The surface covered by this nanobody was made up of two helical stretches and the loops and strand ends beside them, on a dinitrogenase iron-molybdenum cofactor biosynthesis domain-containing protein from Desulfurobacteriaceae. All structures and binding outcomes here are predictions, with no measurements behind them.

Target: MKIAVPVTEDKRETEVTEFGRAPFFAIIEENNVRFVKNPGSEASSGAGVKASQFIINEGVEKVILKKPAGPHASSALEQAGIKVEIREGLKTLNEIF

Starting nanobody: EVQLVESGGGLVQPGGSLTLSCAASGFTNSSSQMAWYRQAPGKKRELVAGISGGGSARYDDSVKGRFTISRDNAKNSVYLQMNSLRAEDTAVYYCARFTLLSSGTIDFVWGQGTLVTVSS

Folding the sequences together gives this model.
């Protein structure tokens, strides 16, 4: 399963942040983690939709968030059949391992 | 105009296999998001599998390991190989192209659908 997590830094010790304007996504696939820049992070508008398009293009099957994405991003992910898991209290990427 | 035509549906026994095909016309498909959705009676149309323009595939958990989505850009076509079919796979299968709009709405182009029936 390919999982995406919005994060603040491109390292394993990073904090989790909000979906649309996160600087990076951590992409977790089996035993591997890689970090990619989120094209939504610097968008003048529509950050959540741009982040969603990136997630869809990467073939991500699930997103783990500390809180719900904005309404447009949530709609895009749902229609694309991407699972969204909300983990209240999630602070760091290490908590997912 | 963009058109999608599915084929390959039919009646199959549990444990059997089918290959669905989707021929596209009226657009250049090499960068398009394509997917298979299915709808059983009384249920919502749900994602089965999706494939990006770059070839990255994603699957619903219920079909992962049994179904394989693929594309042939030269033939402007998308395929769904279905193995180890089960009764719960019985549905009308729809090919779709989707475009994510800035509003967060996905603009779907749907095929007519092809019926898959899995029964003893």
């Amino acid at each position: 399963m390919k999982i995406a997590v919005p994060v603040t830094e491109d390292k394993r010790e990073t904090e989790v942040t909000e979906f649309g304007r996160a600087p990076f996504f951590a992409i977790i696939e089996e035993n591997n983690v890689r970090f990619v820049k989120n094209p939504g992070s610097e968008a003048s508008s529509g950050a959540g939709v741009k982040a969603s398009q990136f997630i869809i293009n990467e073939g991500v099957e699930k997103v783990i968030l500390k809180k719900p994405a904005g309404p447009h991003a949530s709609s895009a992910l749902e229609q694309a059949g991407i699972k969204v898991e909300i983990r209240e209290g999630l602070k760091t990427l290490n908590e997912i391992f | 105009e963009v058109q999608l035509v599915e084929s390959g549906g039919g009646l199959v026994q549990p444990g059997g296999s089918l290959t669905l095909s989707c021929a596209a016309s009226g657009f250049t498909n090499s960068s398009s998001q394509m997917a298979w959705y299915r709808q059983a009676p009384g249920k919502k149309r749900e994602l089965v599998a999706g494939i990006s323009g770059g070839g990255s595939a994603r699957y619903d958990d219920s079909v992962k390991g049994r179904f394989t989505i693929s594309r042939d850009n030269a033939k402007n076509s998308v395929y769904l190989q279905m193995n180890s079919l089960r009764a719960e796979d019985t549905a009308v299968y729809y090919c779709a192209r989707f475009t994510l709009l800035s509003s967060g709405t996905i603009d779907f182009v749907w095929g007519q659908g092809t019926l898959v029936t899995v029964s003893s």

Numbering runs sequentially along each chain, without an antibody scheme. The binder's CDR3 lay against the target helices carrying V49 to I56 and H72 to A80, while CDR2 and nearby framework residues covered target N57, G59, E61, G81 and K83. Each step made one replacement in the incumbent, the best binder up to that point.

The first step was A57→T in CDR2, where alanine only grazed target G59 and E61. Predicted affinity rose, and the variant became the incumbent. Threonine kept just a faint contact with G59, so the interface offered no clear explanation.

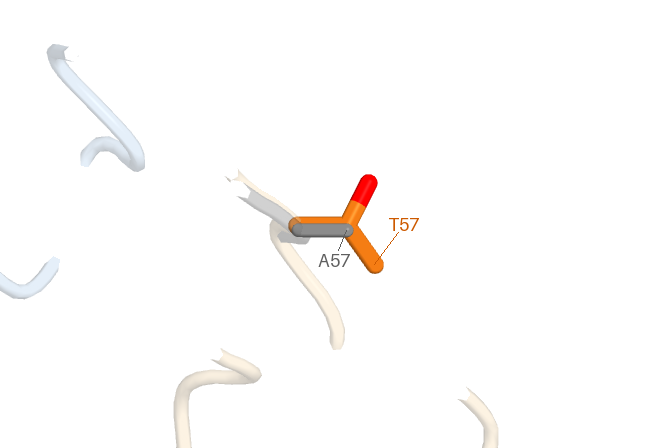
Binder A57→T, with the old side chain gray and the new one orange; target residues, blue in close-ups, are too distant to appear here. The close-ups each come from a single predicted structure, whose polar contacts are dashed; the text follows the consensus of the predictions, so the two can differ.

Next came Y59→V, at a CDR2 tyrosine whose backbone hydrogen-bonded to target E61. It scored far below the incumbent. Valine kept that bond, but the neighbouring binder R58 lost its packing against target A80. The tyrosine side chain may have helped hold this stretch of CDR2 in position.

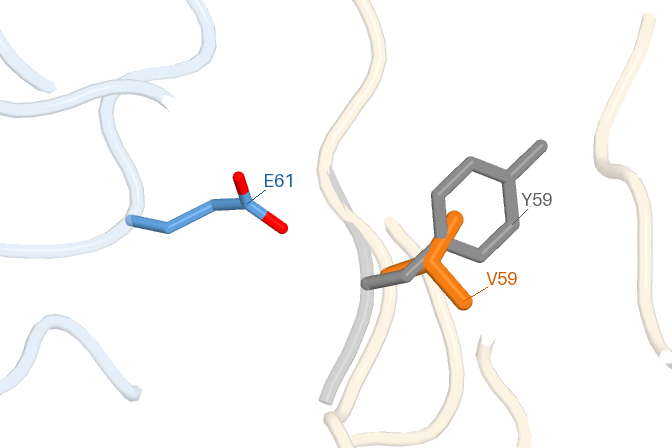
Binder Y59→V beside target E61.

In CDR3, L100→I changed a leucine nestled among target V49, S52, Q53 and A76. The result was expected to be a weaker binder. Isoleucine touched Q53 and I56 of the target, giving up V49, S52 and A76. The two side chains are equal in size, but isoleucine branches nearer the backbone, which probably made it worse at bridging the helices.

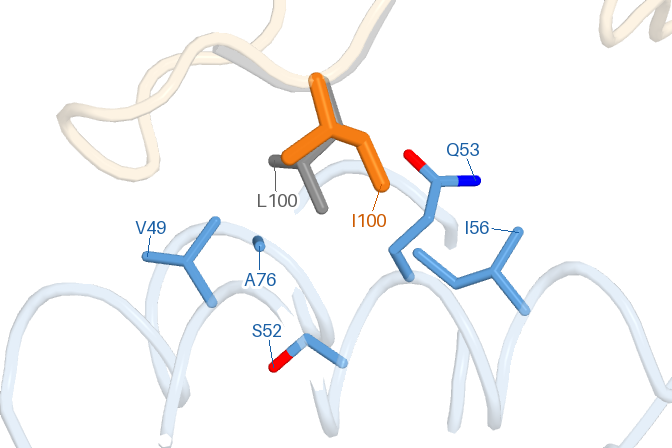
Binder L100→I among target V49, S52, Q53, I56 and A76.

R58→L replaced a CDR2 arginine that lay against target G59, E61 and A80 and hydrogen-bonded to the A80 backbone. Predicted affinity fell sharply. The variant could not be placed reliably on the target, so its contacts were unknown. Leucine is shorter and has no side-chain donor, and it also removed a positive charge that plausibly suited the acidic E61.

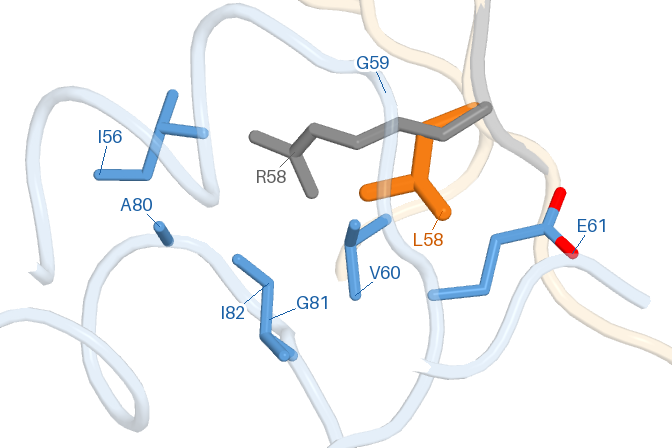
Binder R58→L laid onto the earlier pose, near target G59, E61 and A80.

L100→Y put an aromatic ring in place of the leucine contacting target V49, S52, Q53 and A76. This was predicted to be severely damaging. No dependable bound arrangement emerged; the likely trouble was that a long, rigid phenol did not fit the space between the helices.

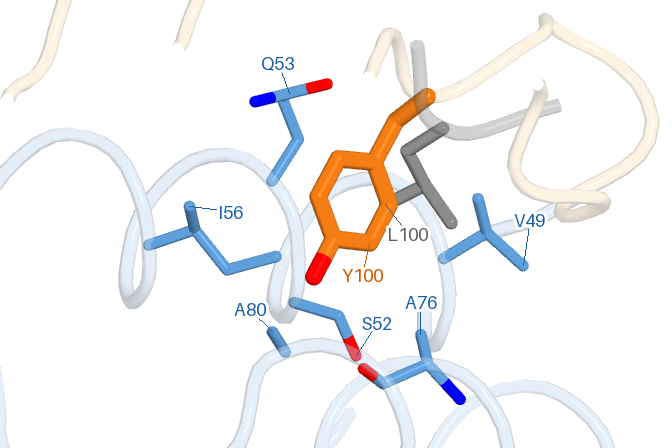
Binder L100→Y superimposed on the earlier pose, with target V49, S52, Q53 and A76.

With L100→H, a smaller, more polar ring was tried against the same target patch. It too scored far below the incumbent, and its position on the target was uncertain. Taken with isoleucine and tyrosine, this suggested that both the shape and the nonpolar character of leucine mattered.

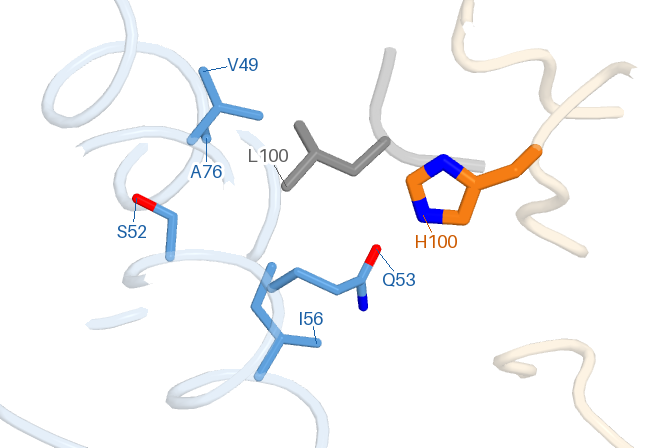
Binder L100→H overlaid on the earlier pose, among target V49, S52, Q53 and A76.

Further along CDR3, S103→A removed the hydroxyl from a serine whose backbone hydrogen-bonded to target H72. The replacement was predicted to destabilize the complex. Alanine merely brushed H72, although binder G104 gained a backbone hydrogen bond to target S75. Since the lost bond belonged to the main chain, serine may have acted by influencing the shape of the loop.

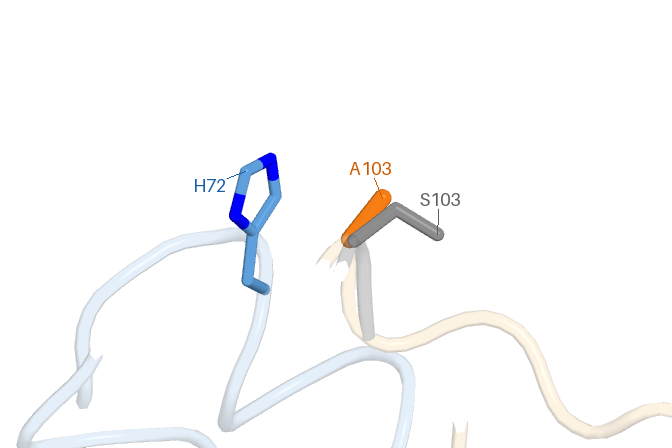
Binder S103→A next to target H72.

I106→S altered a CDR3 residue that rested against target Q79 and A80 and bonded to Q79 through its backbone. A large fall in predicted affinity followed. Serine still touched Q79, but the hydrogen bond and the A80 contact were gone. Binder F98 now reached target A80, and the binder's L100 backbone bonded to target Q53, yet these gains apparently could not make up for isoleucine's hydrophobic cover and backbone bond.

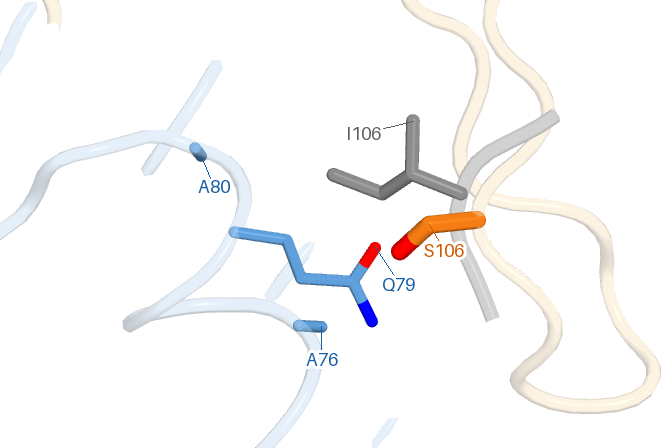
Binder I106→S facing target A76, Q79 and A80.

R58→I returned to the arginine that spanned target G59, E61 and A80. The variant was expected to be a much weaker binder, and modelling gave no trustworthy complex. Like leucine, isoleucine offered hydrocarbon bulk but presumably lacked the reach and polar tip needed to engage the A80 backbone.

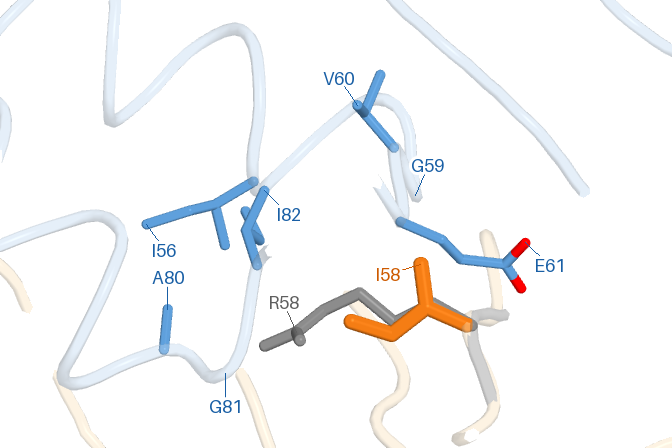
Binder R58→I placed on the earlier pose, near target G59, E61 and A80.

S56→N lengthened a CDR2 serine that made only glancing contact with target N57, E58 and G59. It scored above the incumbent and was carried forward alongside T57. The asparagine hydrogen-bonded to the backbone of target N57 and packed against E58. Its longer, amide-tipped side chain probably closed a gap that serine could not.

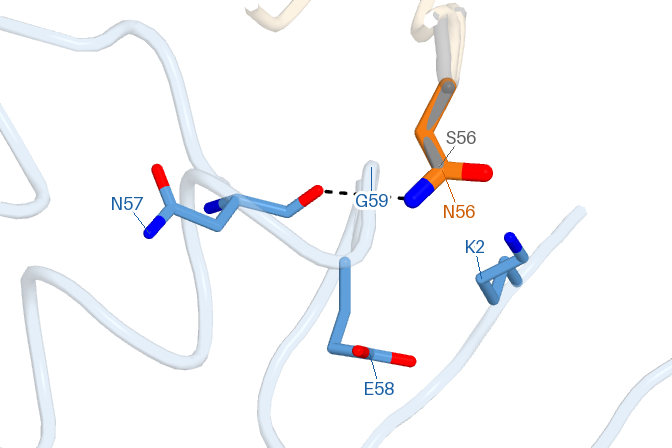
Binder S56→N with target K2, N57, E58 and G59.

T105→R introduced a long, charged side chain where a CDR3 threonine skimmed target Q79. The replacement was predicted to be tolerated, with essentially no change, and was not kept. Arginine likewise only skimmed Q79, suggesting that this side chain had little part in the interface.

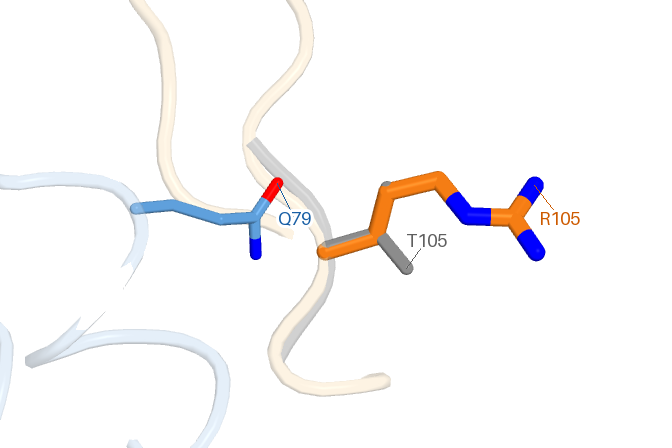
Binder T105→R near target Q79.

Y59→W enlarged the aromatic residue whose main chain bonded to target E61. Predicted affinity fell. The backbone bond survived, as it had with valine, so direct contacts did not account for the loss. Tryptophan's milder penalty hinted that a ring preserved some of tyrosine's structural role, though the two were tried in different incumbents.

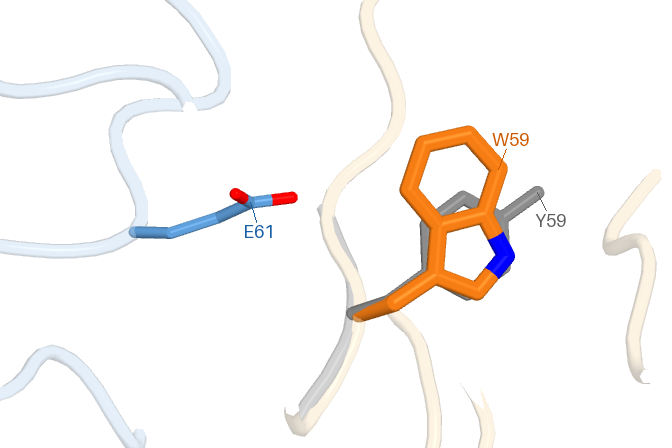
Binder Y59→W alongside target E61.

L100→Y was then repeated with binder N56 in place, again removing the leucine seated against target V49, S52, Q53 and A76. It was predicted to destabilize the complex greatly, and once more no reliable binding geometry was found. The added CDR2 contact evidently did not offset a poor fit in CDR3.

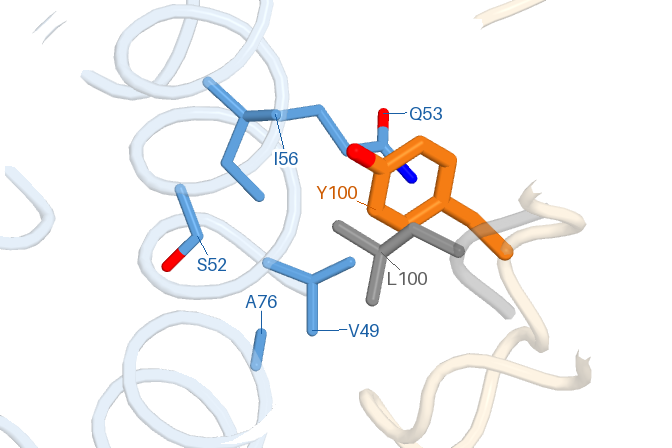
Binder L100→Y with target V49, S52, Q53, I56 and A76.

R58→K kept the positive charge of an arginine that, in this incumbent, packed against target G59 and E61 and bonded to the A80 backbone. The variant scored far below the incumbent. Lysine made those same contacts, so they left the drop unexplained. One inference was that arginine's flat guanidinium group, with its spread charge and multiple donors, fitted in a way that lysine's compact amine could not.

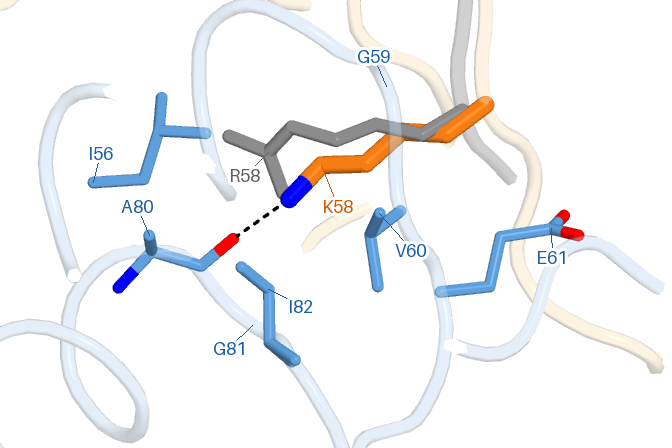
Binder R58→K near target G59, E61, A80 and G81.

G104→F added a large side chain to a CDR3 glycine whose backbone hydrogen-bonded to target S75 and Q79 and to the main chain of A76. This was predicted to be damaging. Phenylalanine traded those bonds for packing against target G48, V49, H72 and A73. Elsewhere, binder L100 gained a backbone bond to target Q53 and binder I106 touched target A76, but the backbone bonds from binder S103 and I106 to target H72 and Q79 disappeared. The ring seemed to win new surface at the cost of the loop's close fit along the helix.

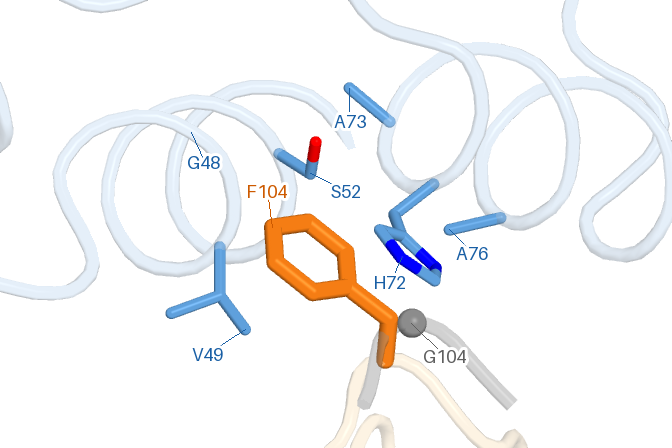
Binder G104→F among target G48, V49, H72, A73 and A76.

F98→R placed a charge near the base of CDR3, where phenylalanine leaned on target I56. Predicted affinity fell steeply. Arginine bonded to the backbone of target A80, and binder R58 gained a bond to that of target G81. However, binder Y37, L47 and Y59 lost their respective interactions with target Q79, G81 and E61, and binder D61 came close to the like-charged target E61. Accommodating the arginine probably shifted the whole nanobody.

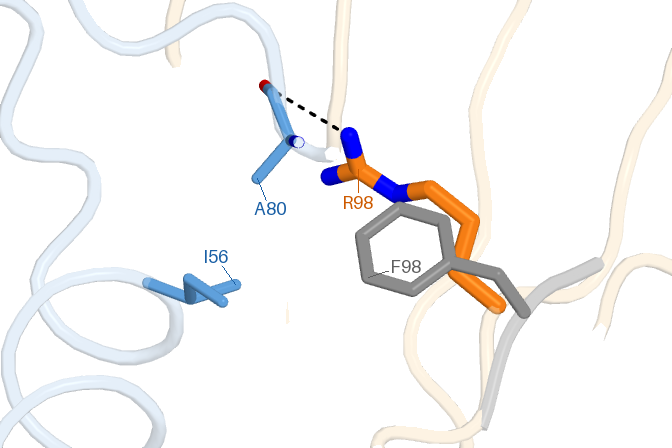
Binder F98→R with target I56 and A80.

R58→Y exchanged the arginine lying across target G59 and E61, and bonded to A80, for an aromatic residue. A far weaker binder was expected. The complex could not be modelled with confidence, but the result fitted the idea that bulk and a hydroxyl were no substitute for a guanidinium group on a flexible stem.

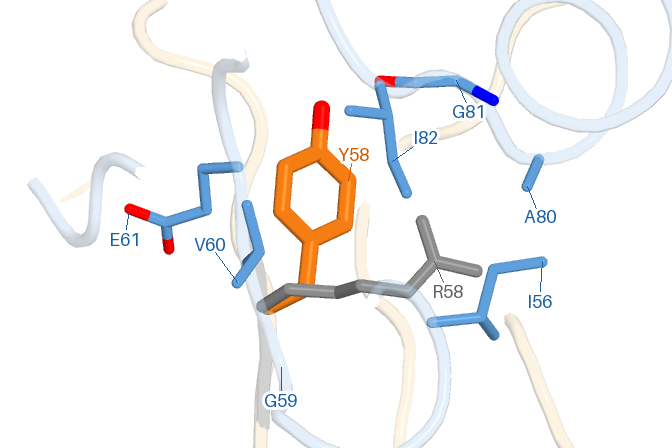
Binder R58→Y mapped onto the earlier pose, beside target G59, E61 and A80.

F98→L swapped the ring resting on target I56 for a smaller hydrophobic side chain. It was predicted to be advantageous and became the incumbent. Leucine no longer packed against I56 and only lightly touched target A80, so added contact was not the explanation. It may have eased crowding while keeping the site nonpolar, which arginine had not done.

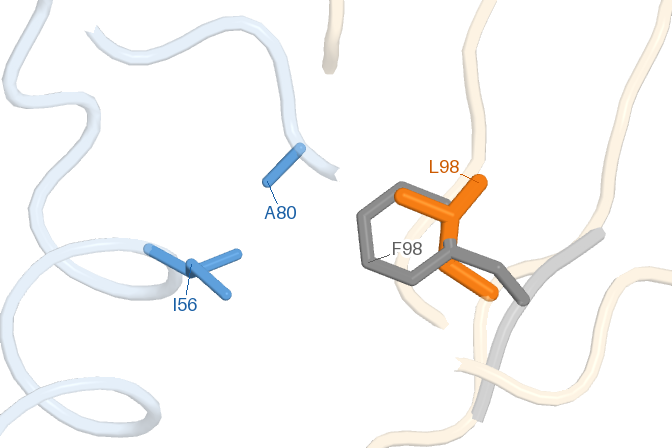
Binder F98→L near target I56 and A80.

The best design of the series therefore carried A57→T, S56→N and F98→L. It scored far above the starting nanobody, and its interface was predicted with confidence.

Final nanobody: EVQLVESGGGLVQPGGSLTLSCAASGFTNSSSQMAWYRQAPGKKRELVAGISGGGNTRYDDSVKGRFTISRDNAKNSVYLQMNSLRAEDTAVYYCARLTLLSSGTIDFVWGQGTLVTVSS

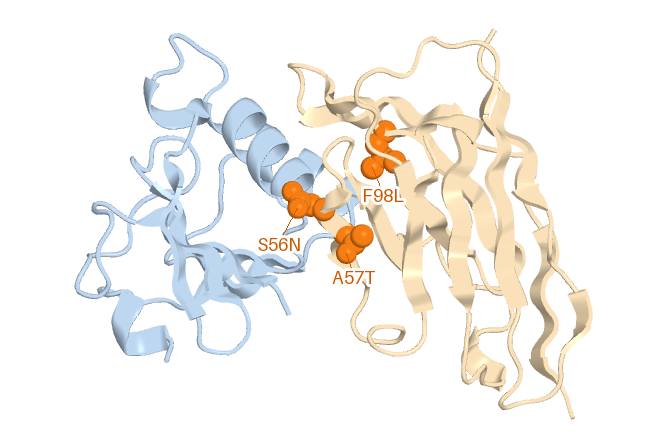
The whole final complex, with the target pale blue, the binder pale orange and the side chains that differ from the start as orange spheres.

For this target, the predictions favored three side-chain anchors on the binder: arginine at 58, reaching across target G59 and E61 to the A80 backbone; leucine at 100, fitted between the helices; and a hydrophobic isoleucine at 106, over target Q79 and A80. They also favored keeping binder Y59, S103 and G104, which bonded through their backbones yet were sensitive to replacement. Around these, the preferred binder residues were asparagine at 56 to reach the target backbone, threonine at 57 and a modest, nonpolar leucine at 98, while 105 accepted either threonine or arginine. Framework salt bridges from binder D60 to target K83 and from binder K64 to target E61 were present in both the starting and final models, but were never tested directly.

The predictions argued against rings or beta branching at binder position 100, a positive charge at 98, a small polar residue at 106 and bulk at 104. Even conservative replacements, such as lysine at 58 or tryptophan at 59, lowered predicted affinity while appearing to make the same contacts.